Designing a minibinder against N-acetylmuramoyl-L-alanine amidase

This site asks a binder to satisfy several kinds of chemistry at once. Glycine-rich loops expose backbone groups, an acidic stretch is interspersed with hydrophobic side chains, and a basic loop lies between them. Covering any polar group costs it water, so the binder must offer something in return. The target is N-acetylmuramoyl-L-alanine amidase, an enzyme that cleaves bacterial peptidoglycan. Every structure and binding effect here is a computer prediction, not a measurement.

Target sequence: MRLEPFGLPPSGAQLTPAWHPSPNHGERKGCSRPDLVVLHYTAMECGHAAIRTLCNPETQVSAHYLIHADGAVCQLVEEQRRAWHAGAGSWGGVADVNSRSIGIELDNTGFTPFAAAQMDALEELLSDILGRWDIPAQNVIAHSDLAPGRKIDPGPRFDWQRLAHGGLSIWPSPNCAEIAPDPARFLSDLSTFGYQTDLETEIILDAFRLRFRPAARVRALEIADMKLAAALASTFPHRTSYTALV

Starting binder: MLENLSEEEKEKEYKEVAKEYAEVDRKLQKKQDDGSFTKEEEKELTKKLYELRKQFGKDEKYAAQINGLK

Modelled complex:
């Protein structure tokens, strides 16, 4: 007997994913509702091989959804359940990102463009998820955001500005005065936004740039980084719906 | 650096780095799951992962593969 997809009362969902249950899930810890969405790529060449990995009990990894390159959406874990996708890291002062989040895997090699049909399906899915759980657009984040230095997905080719245009993520508007490079201020602003900052500045800068300034990678901290970080902190201070528990 | 190596030489170097990356990543994950590490240890292991991944920084294929499912 299969579990119901979504796992919650109807809320006007427009998308009905194919149900392919993974055994890799558990109870959410410290919360009963997700308040965060994490985007991934599989770094594999085949979505069906990725599904086999995500459903293999020996791997101890899973996600709630996988979106194929052709836009077909597969649900692997009920949204009420904890999927095992985030790994080590934190966001907004909370280390157990698996418990607070919904994980979406995009079938993508990690070094090729995201397919248009795949991005169309992602936008529909995000709209349903954010509406279902009342998740703010600023709480749609990259794996690289929660795991600086360790993860780089969904990578420099992911179109965050497209998502922000649709109200499904955010993009900063750096209308502030020039800010001279200052690592302590940069880290403080990014901490306000949600990054862990007890790592070296270079590591946090690289993670930030994967999302917000991918063309600037490998350059030293610049005025443009400072302005974007300040805009993020002032406009989108991190939000969580549960107490920071370990 | 990998930029002057043949594809066969790159693949051999990738396998060595990927093995070490996986061992460090597993250690970090286990310690976070069971709460057995300090913030100093987390910082050190994360820096190690970052440095290992940077070895492939211009080679997008290997940089992505080291970071994939598994």
């Amino acid at each position: 007997m299969r579990l119901e997809p979504f796992g919650l009362p109807p809320s006007g969902a427009q998308l009905t994913p194919a149900w392919h249950p993974s055994p890799n899930h558990g109870e959410r810890k410290g919360c009963s509702r997700p308040d965060l969405v994490v985007l991934h790529y599989t770094a594999m060449e085949c979505g069906h091989a990725a599904i086999r990995t995500l459903c293999n009990p020996e791997t101890q990894v899973s996600a709630h959804y996988l979106i194929h390159a052709d836009g077909a959406v597969c649900q692997l874990v009920e949204e009420q359940r904890r999927a095992w996708h985030a790994g080590a890291g934190s966001w907004g002062g909370v280390a157990d990102v698996n418990s607070r989040s919904i994980g979406i895997e995009l079938d993508n090699t990690g070094f090729t463009p995201f397919a248009a049909a795949q991005m169309d399906a992602l936008e529909e899915l995000l709209s349903d998820i954010l509406g279902r759980w009342d998740i703010p657009a600023q709480n749609v984040i990259a794996h690289s955001d929660l795991a600086p230095g360790r993860k780089i997905d969904p990578g420099p080719r992911f179109d965050w500005q497209r998502l922000a245009h649709g109200g499904l993520s955010i993009w900063p508007s750096p209308n502030c005065a020039e800010i001279a490079p200052d690592p302590a201020r940069f880290l403080s602003d990014l901490s306000t936004f949600g990054y862990q900052t007890d790592l070296e500045t270079e590591i946090i800068l690289d993670a930030f740039r994967l999302r917000f300034r991918p063309a600037a990678r490998v350059r030293a901290l610049e005025i443009a980084d400072m302005k974007l970080a300040a805009a993020l902190a002032s406009t989108f201070p991190h939000r969580t719906s549960y107490t920071a528990l370990v | 650096m990998l930029e002057n190596l043949s594809e066969e030489e790159k693949e051999k170097e990738y396998k060595e780095v990927a093995k070490e990356y996986a061992e460090v990543d597993r250690k970090l994950q286990k310690k976070q799951d069971d709460g057995s590490f300090t913030k100093e240890e987390e910082k050190e292991l994360t820096k190690k992962l970052y440095e290992l991944r940077k070895q492939f920084g211009k080679d997008e294929k290997y940089a992505a593969q080291i970071n994939g499912l598994k």

The binder has three helices and a short tail. Helix 1 meets target G87 to G89 and R150, helix 2 lies along the acidic stretch from target D198 to D206, and helix 3 and the tail reach target F111 and K151. Each mutant is made from the running best, initially the starting binder, and compared with it. All swaps are in the binder, and target residues are identified as such.

With K43R+R53M+K54R+E60D, the rank is essentially unchanged. In helix 2, R43 adds a hydrogen bond to the backbone of target D198, and M53 preserves the packing against target I152. However, R54 trades a salt bridge with target E202 for a place near the like-charged target R219, and the shorter D60 no longer reaches target R157. Gains and losses may cancel, and the running best stays.

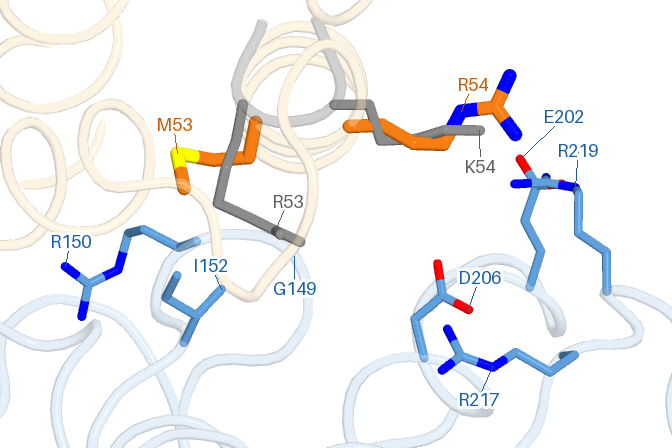
R53M and K54R near target I152, E202 and R219, with old side chains gray, new ones orange and target residues blue. Here and below, any dashes link polar atoms that lie close in one sampled model; the discussion ignores those that don't recur across predictions.

K43A+N67Y ranks far lower. A43 is too short to keep much contact with target L199. In the tail, N67 had hydrogen-bonded to the backbone of target R150 and I152, whereas Y67 packs there without those bonds. A ring cannot stand in for a small amide, which may explain much of the drop.

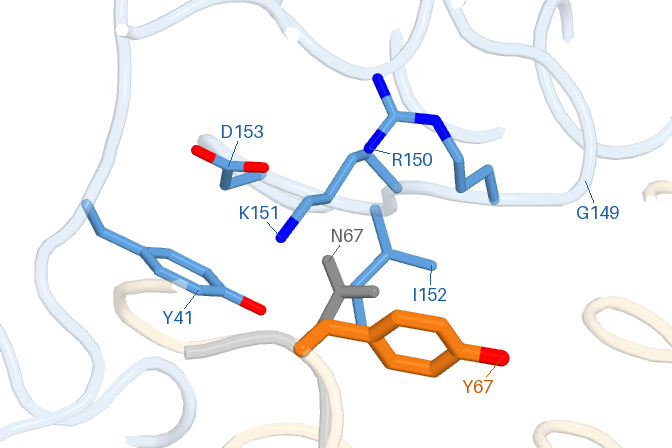
N67Y beside target R150, K151 and I152.

The predicted effect of V17I+T46I+Y50R+K70R is strongly negative. Position 17 lies off the interface, I46 adds packing on target G149, and R70 takes up a backbone bond to target K151 as N67 loses one. Y50, in helix 2, had rested on target G149, E202, I203 and D206. R50 forms salt bridges with both acids but leaves the glycine, suggesting that charge pairing is a poor substitute for the ring.

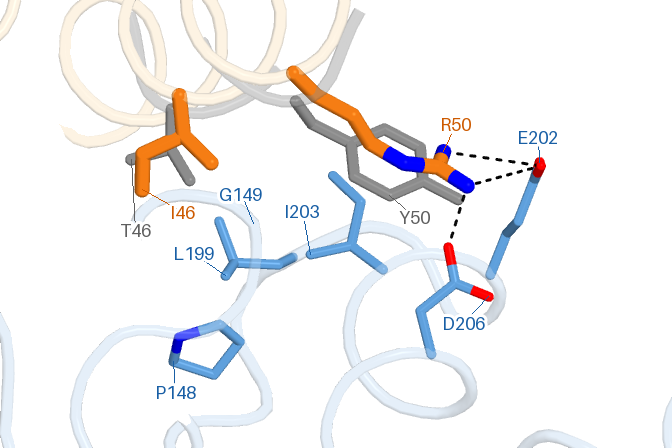
Y50R and T46I among target G149, L199, E202, I203 and D206.

D25W+Q32Y+Y50N+A64S also ranks far lower. The model cannot place this mutant reliably, so there are no new contacts to interpret. The swaps remove the acid paired with target R150 and the ring at position 50, while altering residues facing target A88 and G110. Any of these could contribute.

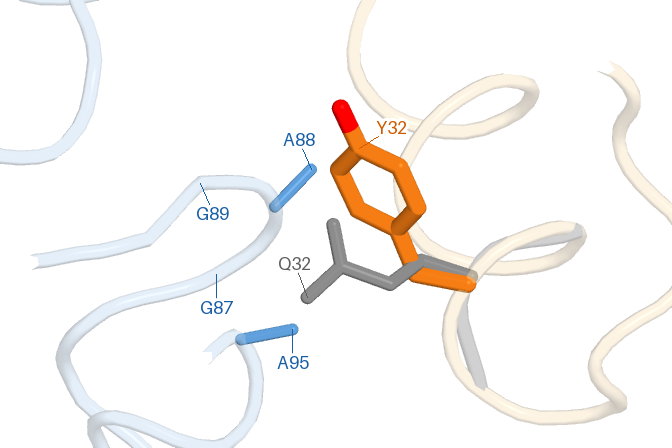
Q32Y near target G87, A88 and G89, with the mutant laid onto the earlier design's pose.

For K47Y+L49W, both in helix 2, the predicted effect is negative. K47 had packed against target E200 and formed a salt bridge with it, while L49 leaned on target R150. Both new rings only graze these partners, and several hydrogen bonds to target backbone disappear elsewhere. Larger side chains need not make more contact.

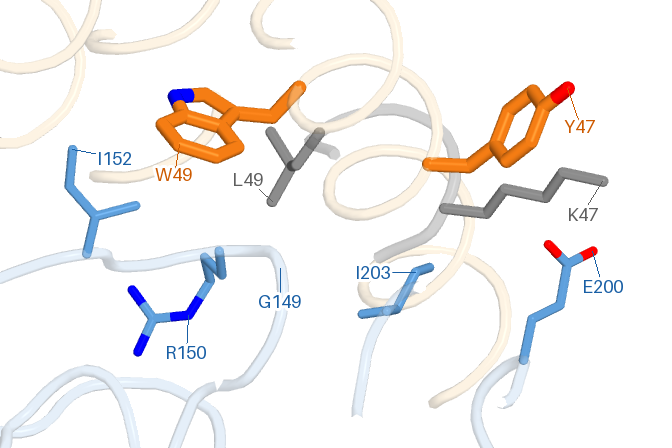
K47Y and L49W near target E200, G149 and R150.

The mutant Q32H+A64E ranks lower. H32 still covers target A88 but lacks the glutamine's hydrogen bond to the backbone of target G89. In helix 3, A64 had nestled against target Y41 and G110, and E64 loses that fit. A long, charged side chain probably suits such a close approach poorly.

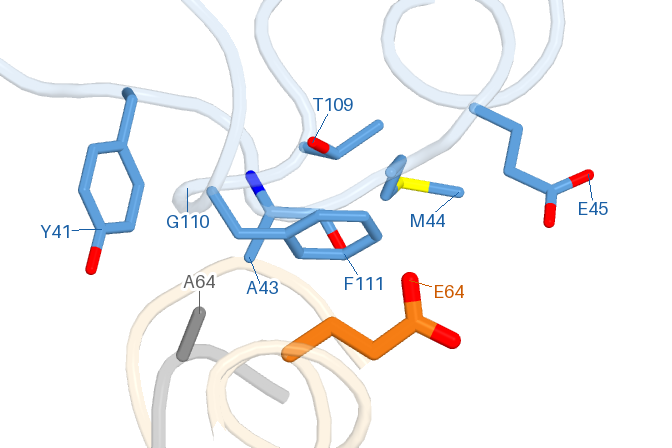
A64E near target Y41, A43, T109 and G110.

K39Y+K47F has a negative predicted effect. The rings pack against target D198 and E200, respectively, and F47 also reaches target I203, but both lysine salt bridges are gone. Covering carboxylates without offering a countercharge is a plausible cost. Both mutants that put a ring at position 47 have lost ground, though neither isolates that swap.

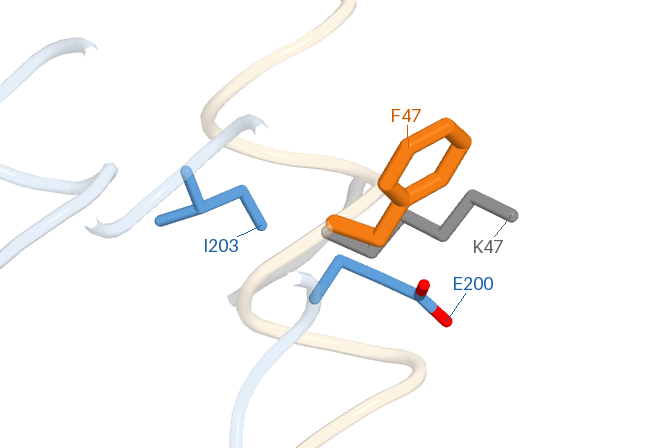
K47F beside target E200 and I203.

Q29L+Q32M+E42H+L69A leaves the rank about level. L29 and M32 keep the packing on target G87 and A88 but give up their hydrogen bonds. A69 loses the leucine's extensive contacts around target T42 and M44. Meanwhile, H42 removes an acid from beside target D198 and hydrogen-bonds to target Q196, which may offset those losses.

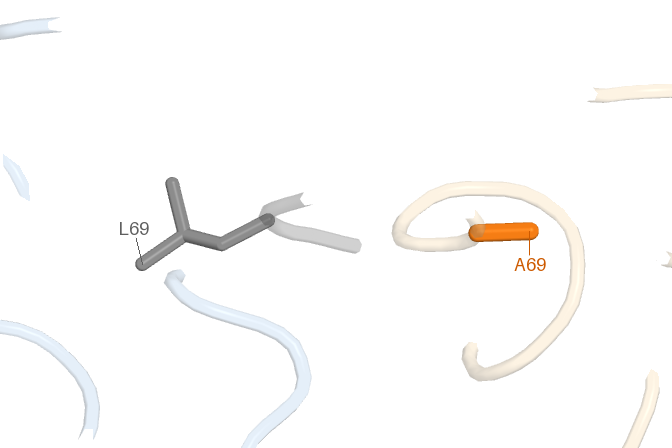
L69A, with the old binder laid onto the new pose and no target residue close enough to draw.

With Q29L+A63P, the design ranks far lower. The binder shifts, carrying L29 over to target P156 and P214 and breaking contacts with target A88, G110 and F111. A63 had only brushed target I152, but proline lacks the backbone NH that a helix needs. Since Q29L was tolerated in the previous mutant, distortion of helix 3 is the likelier cause.

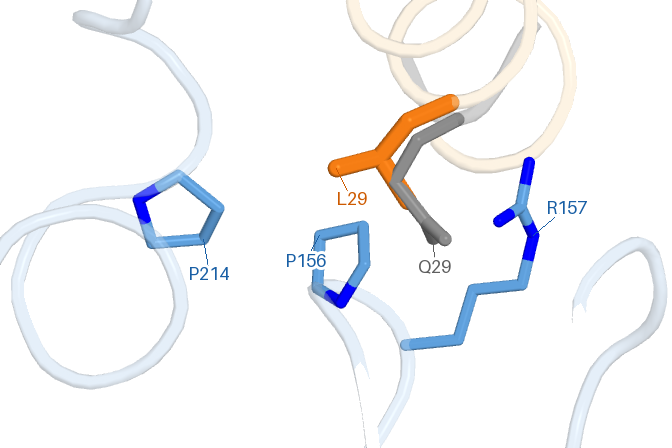
Q29L near target P156 and P214, with the old binder laid onto the new pose.

The predicted effect of K39T+T46W is roughly neutral. T46 had touched target L199, and W46 now extends to target A88, G89, A147 and R150, also hydrogen-bonding to the backbone of target P148. Against this, T39 drops the salt bridge with target D198, and K43 leaves target L199. There is room for a large ring here, but the pair brings no net gain.

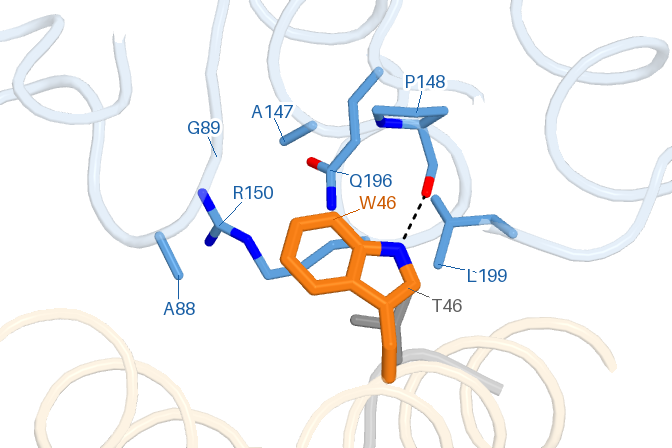
T46W among target A88, P148, R150 and L199.

L28E+Y50M ranks far lower. In helix 1, E28 forms a salt bridge with target R150, but D25 loses its own, so the pairing merely changes hands. M50 keeps contact with target G149 and I203 while losing target E202 and D206. A flexible hydrophobic chain seems unable to cover this patch as the ring does.

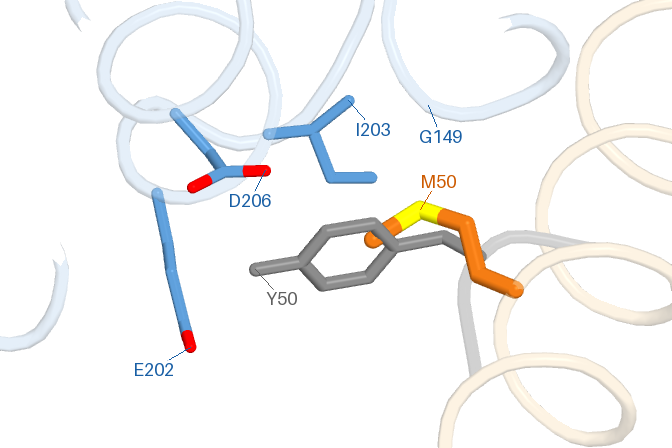
Y50M near target G149, E202, I203 and D206.

Q29N+E42R ranks higher. The shorter N29 keeps the hydrogen bond to the backbone of target A88, though it no longer packs on target G87. E42 had sat close to target D198, and R42 removes that repulsion while making only slight contact. Elsewhere, Y50 gains a hydrogen bond to target D206 and K39 loses its salt bridge. Charge relief is a reasonable explanation, although neither swap is isolated. Both carry forward in the new running best.

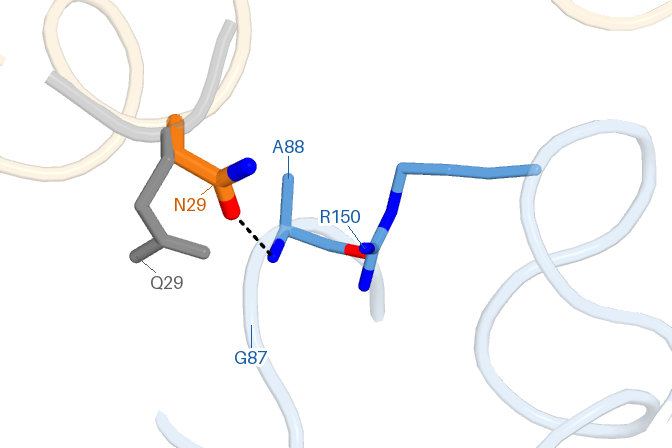
Q29N beside target G87, A88 and R150.

Y50F+K70R makes no appreciable difference to the rank. F50 loses the hydroxyl's hydrogen bonds to target E202 and D206 but retains all the tyrosine's packing, and R53 picks up a salt bridge with target D206. R70, like the lysine before it, scarcely meets the target. Together with the earlier swaps at position 50, this suggests that the ring matters more than its hydroxyl.

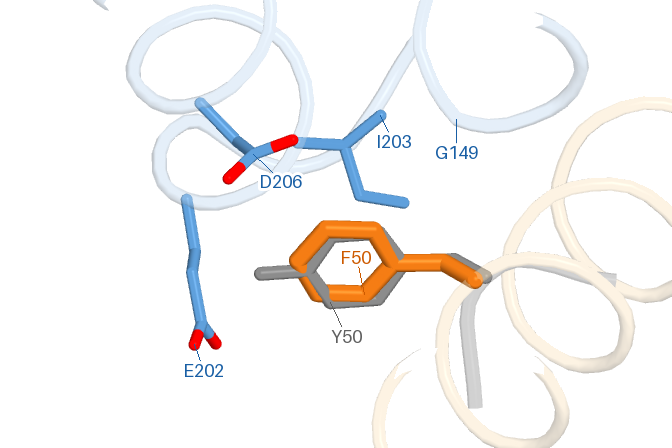
Y50F against target G149, E202, I203 and D206.

For R53Q+E60G+A63I+K70L, the predicted effect is again about neutral. Q53 exchanges packing on target I152 for hydrogen bonds to the backbone of target G149 and R150, while I63 now packs on that isoleucine. G60 gives up the salt bridge with target R157. L70 settles among target H40, L54, V61 and H85, yet the added contact does not lift the mutant as a whole.

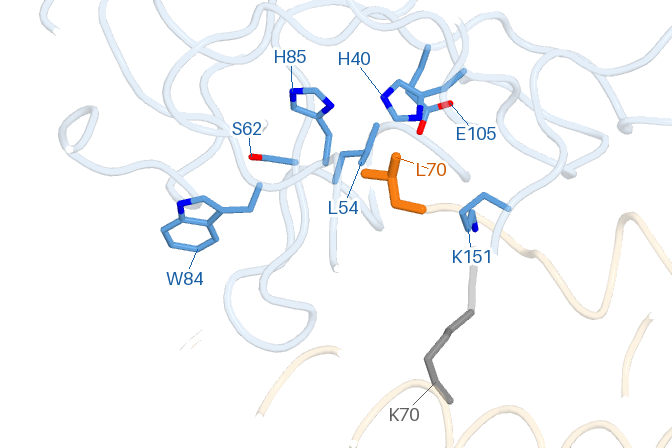
K70L among target H40, L54, H85 and E105, with the old binder laid onto the new pose.

R42Q+Y50F+R53Q+N67F ranks lower. Q42 remains at the fringe of target D198, now without a positive charge, and F50 and Q53 keep their predecessors' packing. F67, like Y67 earlier, loses the hydrogen bonds to the backbone of target R150 and I152. Because Y50F and R53Q each appeared in neutral mutants, suspicion falls on N67F, perhaps alongside R42Q.

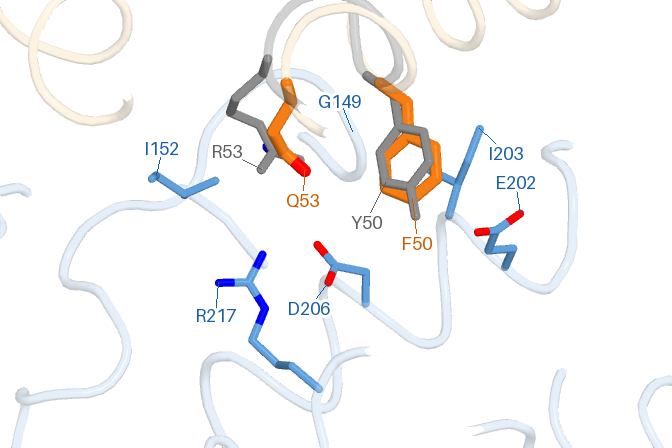
Y50F and R53Q near target G149, I152, E202, I203 and D206.

The predicted effect of D25E+R42T+L49N+A64Q is strongly negative. E25 maintains the salt bridge with target R150, but N49 gives up the leucine's packing on that arginine, and T42 makes no lasting contact. Q64 moves from target G110 to M44, while its neighbors E60 and K61 lose target R157 and F111. Extra bulk at position 64 may be displacing helix 3.

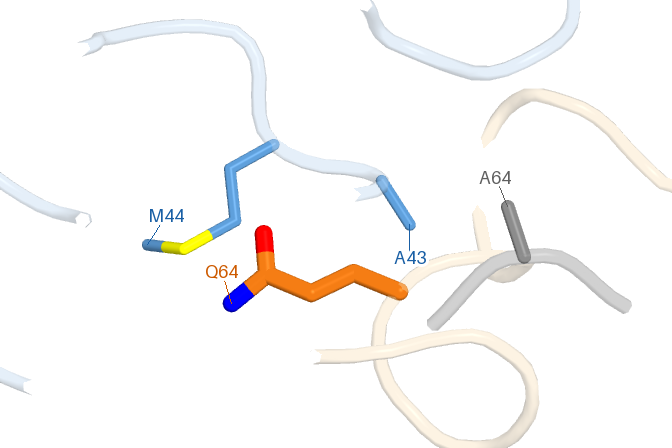
A64Q near target A43 and M44, with the old binder laid onto the new pose.

Q32F+G68P+L69P+K70R ranks higher. F32 trades a hydrogen bond to target G89 for broader packing across target G87, A88 and A95. The tail rearranges, with P69 leaving the leucine's site around target T42 for V61, and P68 taking over contacts with target K151 from N67. Previously almost free, position 70 now lies against target V61, H85 and G87, its backbone bonded to target R150. Prolines may stiffen the tail in a useful shape, since K70R brought no gain in mutants without them, but F32 could share the credit. All four swaps are kept.

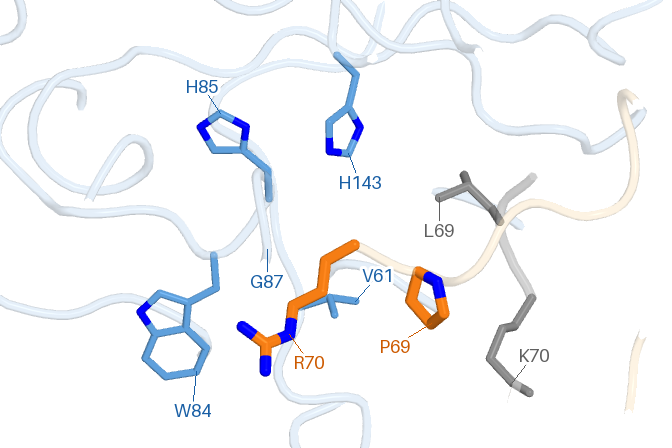
K70R and L69P near target V61, H85 and G87, with the old binder laid onto the new pose.

The best design overall is therefore Q29N+Q32F+E42R+G68P+L69P+K70R, which ranks higher than the start and has a confidently predicted interface. In its model, R42 forms a salt bridge with target D198.

Final binder: MLENLSEEEKEKEYKEVAKEYAEVDRKLNKKFDDGSFTKEERKELTKKLYELRKQFGKDEKYAAQINPPR

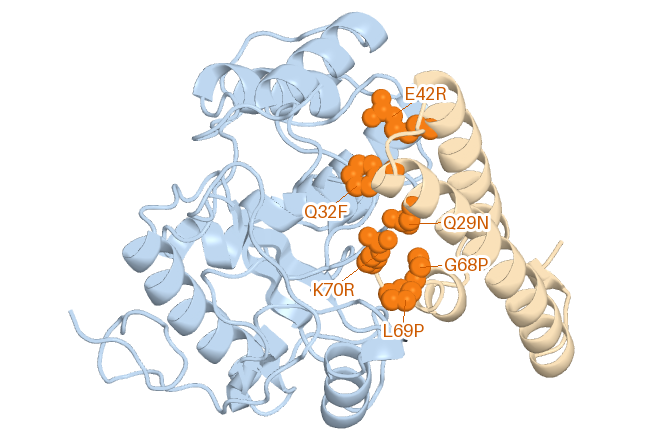
The whole final complex, with the target pale blue, the binder pale orange and side chains that differ from the start as orange spheres.

Because the swaps came in groups, this target's preferences are inferences. The predictions favor an aromatic ring at binder position 50, spread over target G149 and I203, with positive charges at 42 and 47 facing target D198 and E200. Around target R150, they favor an acid at binder position 25 and leucines at 28 and 49. Binder position 64 appears to need a small side chain against target G110, and 67 a compact polar one beside the basic loop. The best model also covers target A88 with a phenylalanine at 32 and seats its tail with two prolines and an arginine.

The predictions argue against losing the ring at binder position 50, placing rings at 47 or 67, enlarging 64, introducing proline at 63 within helix 3, or leaving an acid next to target D198. Added contacts do not reliably improve the rank, so each one must be weighed against what it displaces.